Side-chain replacements in a minibinder for CheW

The target is the chemotaxis protein CheW from an unclassified Synechococcus, and the binder is a helical protein of 75 residues. All structures here are computed, so every effect on binding is a prediction, not a measurement.

Target sequence: MAIDDIAVYNDLPEAGKFLNFQLGQERYSLAVAEVREIIRLCPITPVPRMPEHFLGVINLRGKIVPVIDLRQRLHLPGSEAKERACIIVVHHHTAASPDQLVGLQVDLVDEVVFIEQSAIEPVPDFCDTVDSKFIQAMAKYKDSVLAILSVAELLKDAGNLQATPALAPEQDQ

Starting design: PPSDLSREERLQIVGGTIQIPISLYGFTKSQVVRYFEEDIDEFGLSPRDGRRAMRWLREEPDLTFEAFMEEMRNN

Modelled complex:
Amino acid sequence: MAIDDIAVYNDLPEAGKFLNFQLGQERYSLAVAEVREIIRLCPITPVPRMPEHFLGVINLRGKIVPVIDLRQRLHLPGSEAKERACIIVVHHHTAASPDQLVGLQVDLVDEVVFIEQSAIEPVPDFCDTVDSKFIQAMAKYKDSVLAILSVAELLKDAGNLQATPALAPEQDQ
Amino acid sequence: PPSDLSREERLQIVGGTIQIPISLYGFTKSQVVRYFEEDIDEFGLSPRDGRRAMRWLREEPDLTFEAFMEEMRNN
């Protein structure tokens, strides 16, 4: 097992502030630098025949922001009512839309914590619950291990859903 | 079916739905037009606004949120 590749360490996030949150019983984290703002769950206007993880859109001060269910995006099991659900608004950059905002619906936002560089470790080759391509690094915090998610990877494969256009336009009666 | 939304809110949702499939999912213009040909009535626009939106979608080469809103806000 050759997981100590020096190039992997060069891709690690910098020490700094991270936003901890929950999907089901699992804890995850995002760099605060990726986050525009956090809002409490508000009505999401559904849009017909979009991919399953696409919940719809919200109007954020005149901007229409797509909201995705982060649990569904990560292929995590189950979905339940979320009284404390929040939407983490992040920036998404593509050639077609360099300043797109995207909302990530999560089950619960915990806290902002500081994570030192020494506590940030490379991703293991295998994760039991989440595809490792979505994980930028692992971090140790207060006897817990948190998966730091890559916003870029979370949003990157959205374009690859193009290969299933029948999901959007085609519909049985 | 849409909730009780204002005309402006309904237009914003349509405009956002035009741009999101392109930017987030890489849809072509023809895929976006086809989607709306089947579902434009689900957005609750007036018959006039629905016809204007569909004409714009079929004829405009650059489907952006701002261009759509500019078109539809001009009476």
């Amino acid at each position: 097992m050759a997981i100590d590749d020096i190039a992997v360490y060069n891709d690690l996030p910098e020490a700094g502030k991270f936003l901890n949150f929950q999907l089901g019983q699992e804890r995850y984290s995002l760099a605060v630098a990726e986050v525009r703002e956090i809002i409490r769950l508000c009505p999401i206007t559904p849009v017909p025949r979009m991919p399953e993880h696409f919940l719809g859109v919200i109007n954020l001060r005149g901007k229409i922001v797509p909201v995705i269910d982060l649990r569904q995006r990560l292929h995590l099991p189950g979905s339940e009512a979320k009284e404390r659900a929040c939407i983490i608004v992040v920036h998404h950059h593509t050639a077609a839309s360099p300043d797109q905002l995207v909302g990530l619906q999560v089950d619960l936002v915990d806290e902002v914590v500081f994570i030192e560089q020494s506590a940030i470790e490379p991703v293991p080759d295998f994760c039991d619950t989440v595809d490792s391509k979505f994980i930028q690094a692992m971090a140790k915090y207060k006897d817990s291990v948190l998966a730091i998610l890559s916003v870029a990877e979370l949003l990157k494969d959205a374009g690859n859903l193009q290969a299933t256009p029948a999901l959007a336009p085609e519909q049985d009666q | 079916p849409p909730s009780d939304l204002s005309r402006e809110e309904r237009l914003q949702i349509v405009g956002g739905t035009i741009q999101i499939p392109i930017s987030l999912y890489g849809f072509t213009k023809s895929q976006v037009v086809r989607y709306f040909e089947e579902d434009i009535d689900e957005f609750g626009l007036s018959p006039r606004d629905g016809r204007r939106a569909m004409r714009w979608l079929r004829e405009e080469p650059d489907l952006t949120f701002e261009a759509f809103m500019e078109e539809m806000r001009n009476n």

The binder's first helix lies along a largely nonpolar stretch of the target that includes V47, M50, F54, V57 and P66. Its second helix meets the target loop bearing P48 and R49. Each candidate is made from the best design so far, called the template, and compared with it. Replacements always refer to the binder.

1. L24, in helix 1, rests against target P66 and A158 and forms a backbone hydrogen bond with G159. Can L24→I be regarded as beneficial for predicted binding? Result: No, it is detrimental, and the model cannot place the binder with confidence. Isoleucine branches closer to the backbone, which may fit this spot less well.

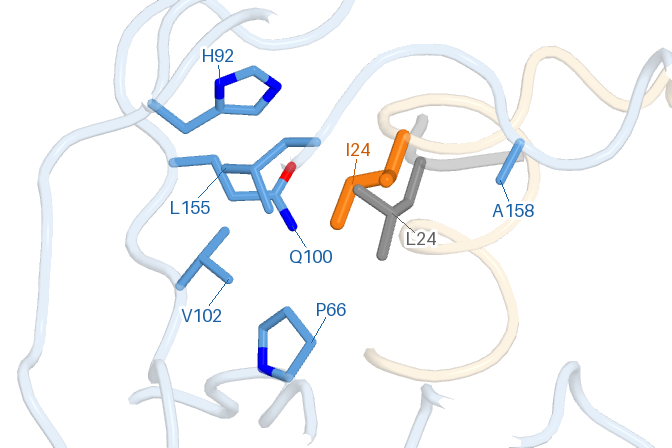
L24→I near target P66, H92 and A158, with the old side chain gray, the new one orange and target residues blue. In every panel, a dashed line is a polar contact in that particular model; the text goes by what most predictions agree on, which may be fewer bonds.

2. Y25, in helix 1, lies against target P51, F54, A158 and L161 and hydrogen-bonds to H53, while loop residue F27 grazes target Q162. Might the Y25→F/F27→L variant be expected to bind more poorly? Result: Yes, much poorer binding is expected, with no reliable pose. Losing a hydroxyl and an aromatic ring could each matter, but the pair does not separate them.

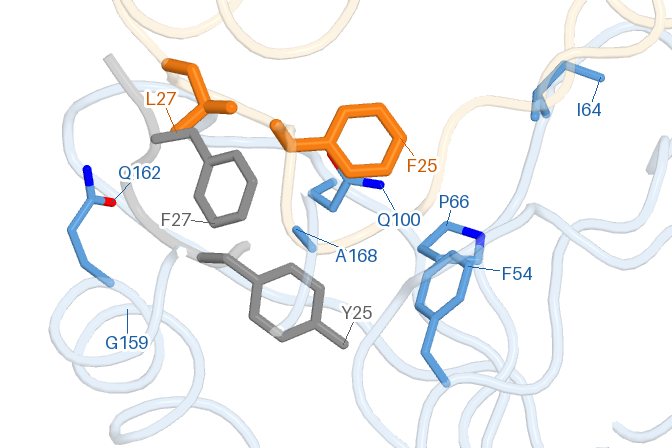
Y25→F/F27→L laid onto the earlier pose, near target F54, G159 and Q162.

3. In helix 2, E38 and D39 form salt bridges with target R49, and D39 also touches P48. Is the E38→D/D39→N variant predicted to bind less well than the template? Result: No, far better, and it becomes the template. D38 makes no lasting contact, N39 packs against P48 and R49, and binder P21 leaves target M50. Neutral packing may suit this loop better than charge pairing, though neither replacement can be credited alone.

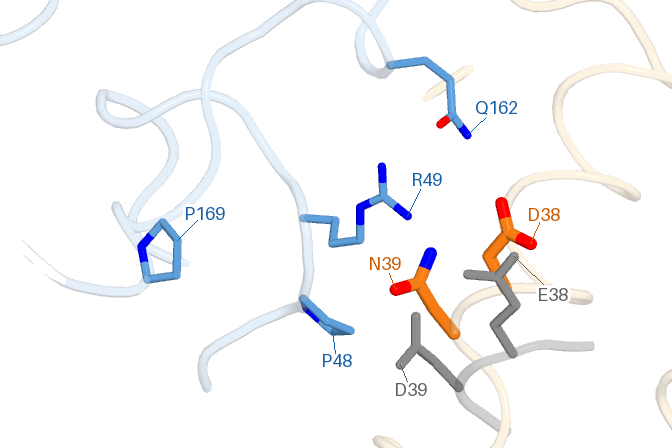
E38→D/D39→N beside target P48 and R49.

4. Y35, in helix 2, hydrogen-bonds to the backbone of target P48 and packs against P48 and M50, while N39 leans on P48 and R49. If I may ask, does Y35→M/N39→D reduce the predicted hold on the target? Result: Yes, greatly. M35 only skims the loop, and D39 regains its salt bridge. Binder P21 returns to target M50, but I13 loses target V57 and E42 loses P48. The missing tyrosine, the restored charge or both may be responsible.

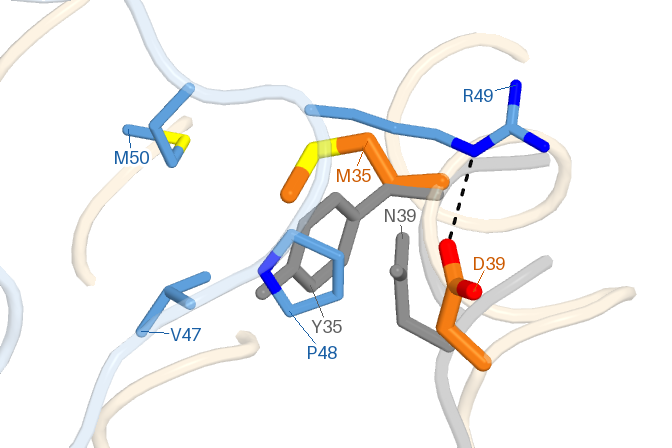
Y35→M/N39→D near target P48, R49 and M50, with the old binder laid onto the new pose.

5. In helix 1, S23 hydrogen-bonds to target Q100, and L24 now sits against P66 and H92. Assume S23→E/L24→N were introduced. Is binding predicted to drop? Result: Yes, sharply, and no dependable pose emerges. A longer, charged side chain beside Q100 and a polar one against P66 are both plausible liabilities.

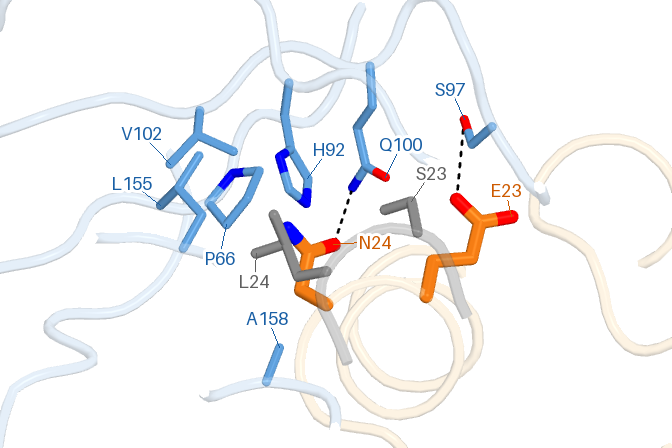
S23→E/L24→N near target P66, H92 and Q100.

6. I13, in helix 1, packs against target T45 and V57, and E42, in helix 2, against P48. Would the I13→L/E42→Q variant be expected to bind better or worse than the template? Result: Far worse, and its placement is uncertain. Both replacements are chemically mild, so shape at 13 or charge at 42 may matter, but no contacts are available to decide.

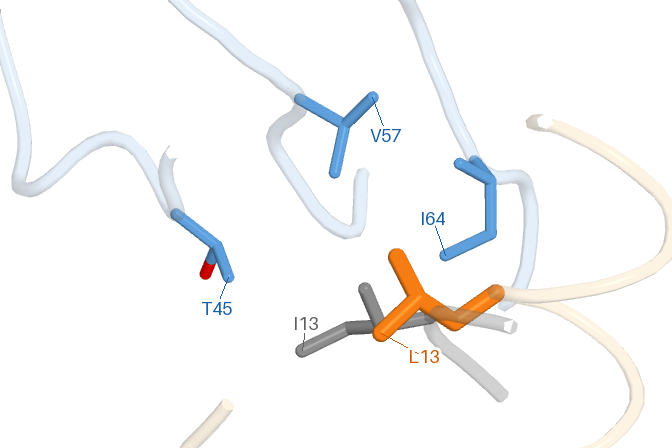
I13→L near target T45, V57 and I64.

7. S23 has its hydrogen bond to target Q100, while A53, in the binder's third helix, makes no lasting target contact. Can S23→E/A53→V be considered beneficial for predicted binding? Result: No, it is strongly detrimental. E23 merely brushes target T94, A96, S97 and Q100, and V53 stays off the interface. Both candidates carrying E23 fare badly, which casts suspicion on glutamate, although valine could also disturb the binder's fold.

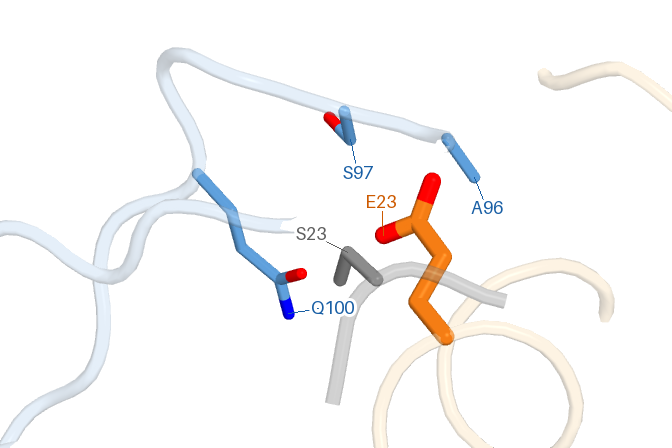
S23→E near target A96, S97 and Q100.

8. In this template, Y25 rests on target P51 and L161. Might Y25→F alone be expected to weaken binding? Result: Yes, poorer binding is expected. The ring now meets target A158 and G159 instead. The hydroxyl may help position it, although this template shows no hydrogen bond from Y25 to the target.

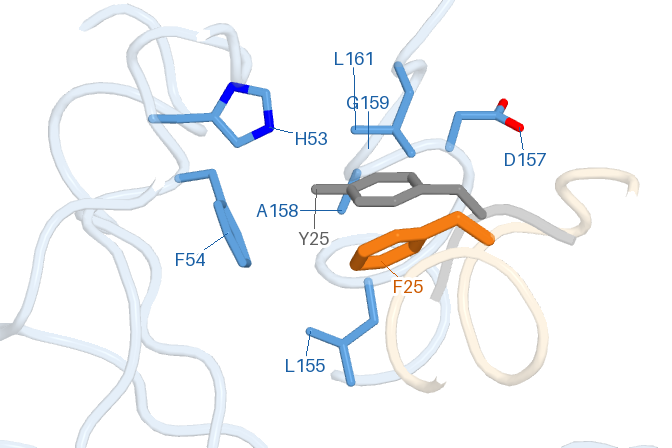
Y25→F near target A158, G159 and L161.

9. Q19, in helix 1, has no lasting contact with the target. Is the Q19→R variant predicted to bind less well than the template? Result: No, it should bind better, and it is carried forward. R19 hydrogen-bonds to target S97, and binder P21 regains target M50. A long, flexible, positive side chain may suit this edge of the site, though the new bond need not be the cause.

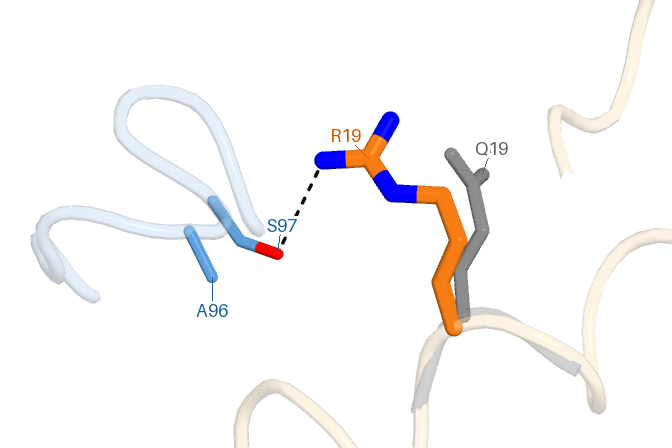
Q19→R beside target A96 and S97.

10. P21, in helix 1, packs against target M50. May I ask whether P21→L loosens the predicted hold? Result: No, the hold becomes firmer, and this is the new template. L21 has the same partner. Leucine may cover the nonpolar methionine more fully, and it may steady the helix by supplying the backbone NH that proline lacks.

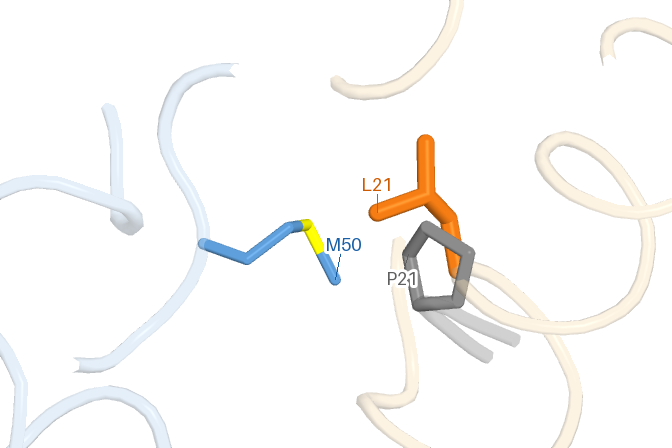
P21→L beside target M50.

11. R19 now only grazes target Q100. Assume R19→Y were introduced. Is binding predicted to drop? Result: Yes, steeply. Yet Y19 packs against and hydrogen-bonds to target S97 and Q100, so the contacts do not explain the loss. Arginine's charge or flexibility may matter more than bonding to S97.

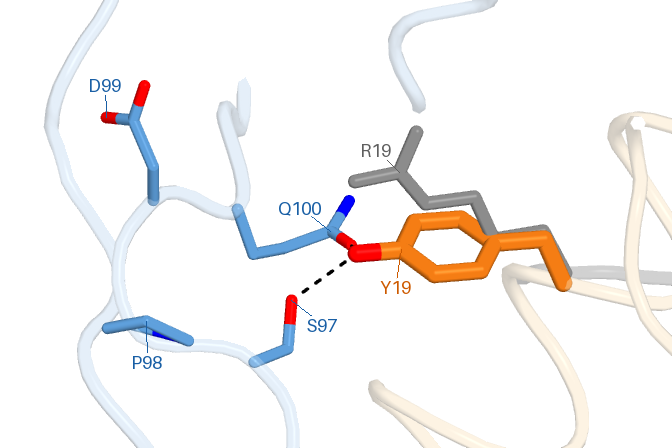
R19→Y near target S97 and Q100.

12. T17, in helix 1, makes only glancing contact with target V47. Would the T17→W variant be expected to bind better or worse than the template? Result: Worse. W17 packs against target V47, M50, F54 and V57, and binder I20 and L24 pick up target I64 and Q100, respectively. However, Q12 loses I64, I20 loses F54 and L21 loses M50. The bulky ring seems to displace its neighbours from their partners.

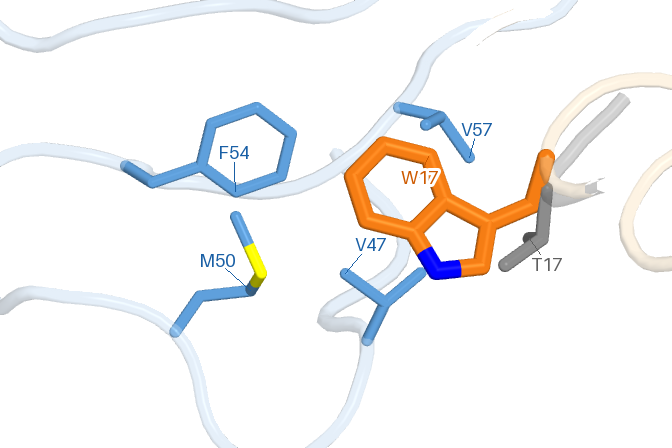
T17→W among target V47, M50, F54 and V57.

13. R34, in helix 2, does not steadily touch the target. Can R34→V be regarded as beneficial for predicted binding? Result: No, it is inconsequential, and the template keeps arginine. V34 reaches P169 near the end of the target chain, a peripheral contact that apparently adds little.

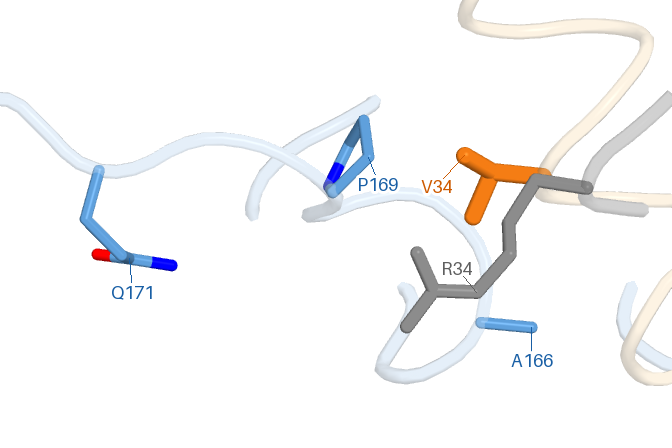
R34→V near target A166, P169 and Q171.

14. T17 skims target V47, while Y25 lies against M50, P51, F54, A158 and L161. Might the T17→H/Y25→Q variant be expected to bind more poorly? Result: Yes, much more poorly, and the model settles on no trustworthy pose. Glutamine cannot offer a ring to this nonpolar patch, and histidine may crowd position 17, so either could contribute.

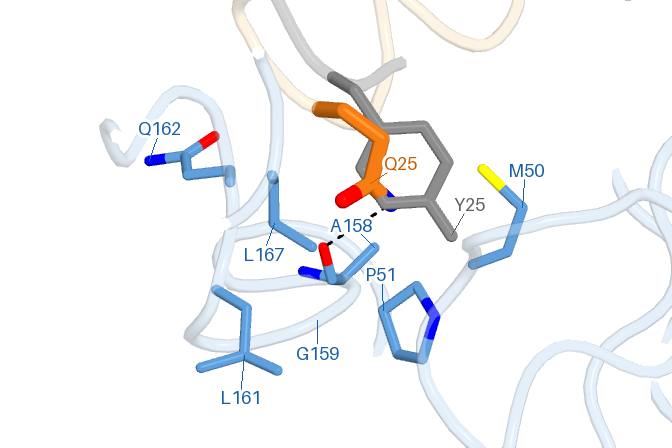
Y25→Q near target M50, P51, A158 and L161.

15. In helix 1, I20 packs against target F54 and P66, while L24 touches P66 and bonds through its backbone to G159. Is the I20→F/L24→S variant predicted to bind less well than the template? Result: Yes, far less well. F20 keeps both partners and adds target M50, but S24 gives up P66 and G159 and only brushes H92, Q100 and D157. Binder Y25 gains target D157, while Q12 loses its hydrogen bond to target N59. Serine probably leaves a gap, though the larger ring at 20 may also shift the helix.

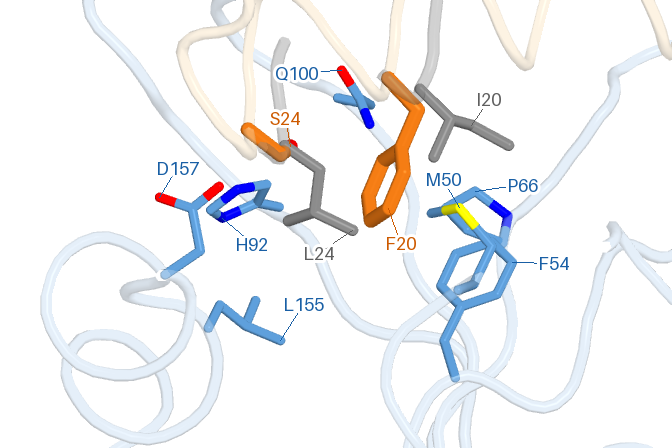
I20→F/L24→S near target F54, P66, H92 and Q100.

The best design overall is candidate 10, which carries Q19→R/P21→L/E38→D/D39→N. It is predicted to bind far better than the starting design, and its interface is modelled with confidence.

Final design: PPSDLSREERLQIVGGTIRILISLYGFTKSQVVRYFEDNIDEFGLSPRDGRRAMRWLREEPDLTFEAFMEEMRNN

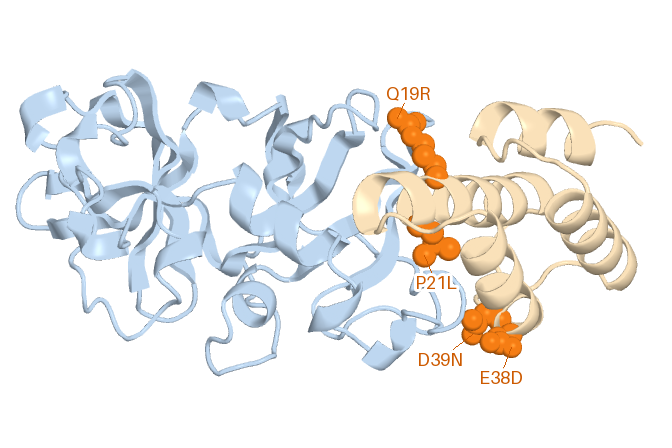
The final complex, with the target pale blue, the binder pale orange and side chains that differ from the start as orange spheres.

What does this target want from a binder? The predictions favor a first helix with aliphatic side chains on the nonpolar surface: I13 on target T45 and V57, I20 on F54 and P66, L21 on M50 and L24 on P66. Beside them, Y25 covers target M50, P51, F54, A158 and L161, and F27 meets L167. Polar Q12 and S23 hydrogen-bond to target N59 and Q100, and arginine is preferred at 19 despite having no steady contact. In the second helix, Y35, N39, E42 and F43 surround target P48, and the D38/N39 pair is favored over salt bridges to R49.

The predictions argue against isoleucine at 24, phenylalanine at 25, tyrosine at 19 and tryptophan at 17. Glutamate at 23, polar side chains at 24 and removal of the ring at 25 or 35 also look unfavorable, though these appear only alongside other replacements. Extra contacts alone do not ensure better predicted binding, especially when a bulky side chain gains them at its neighbours' expense.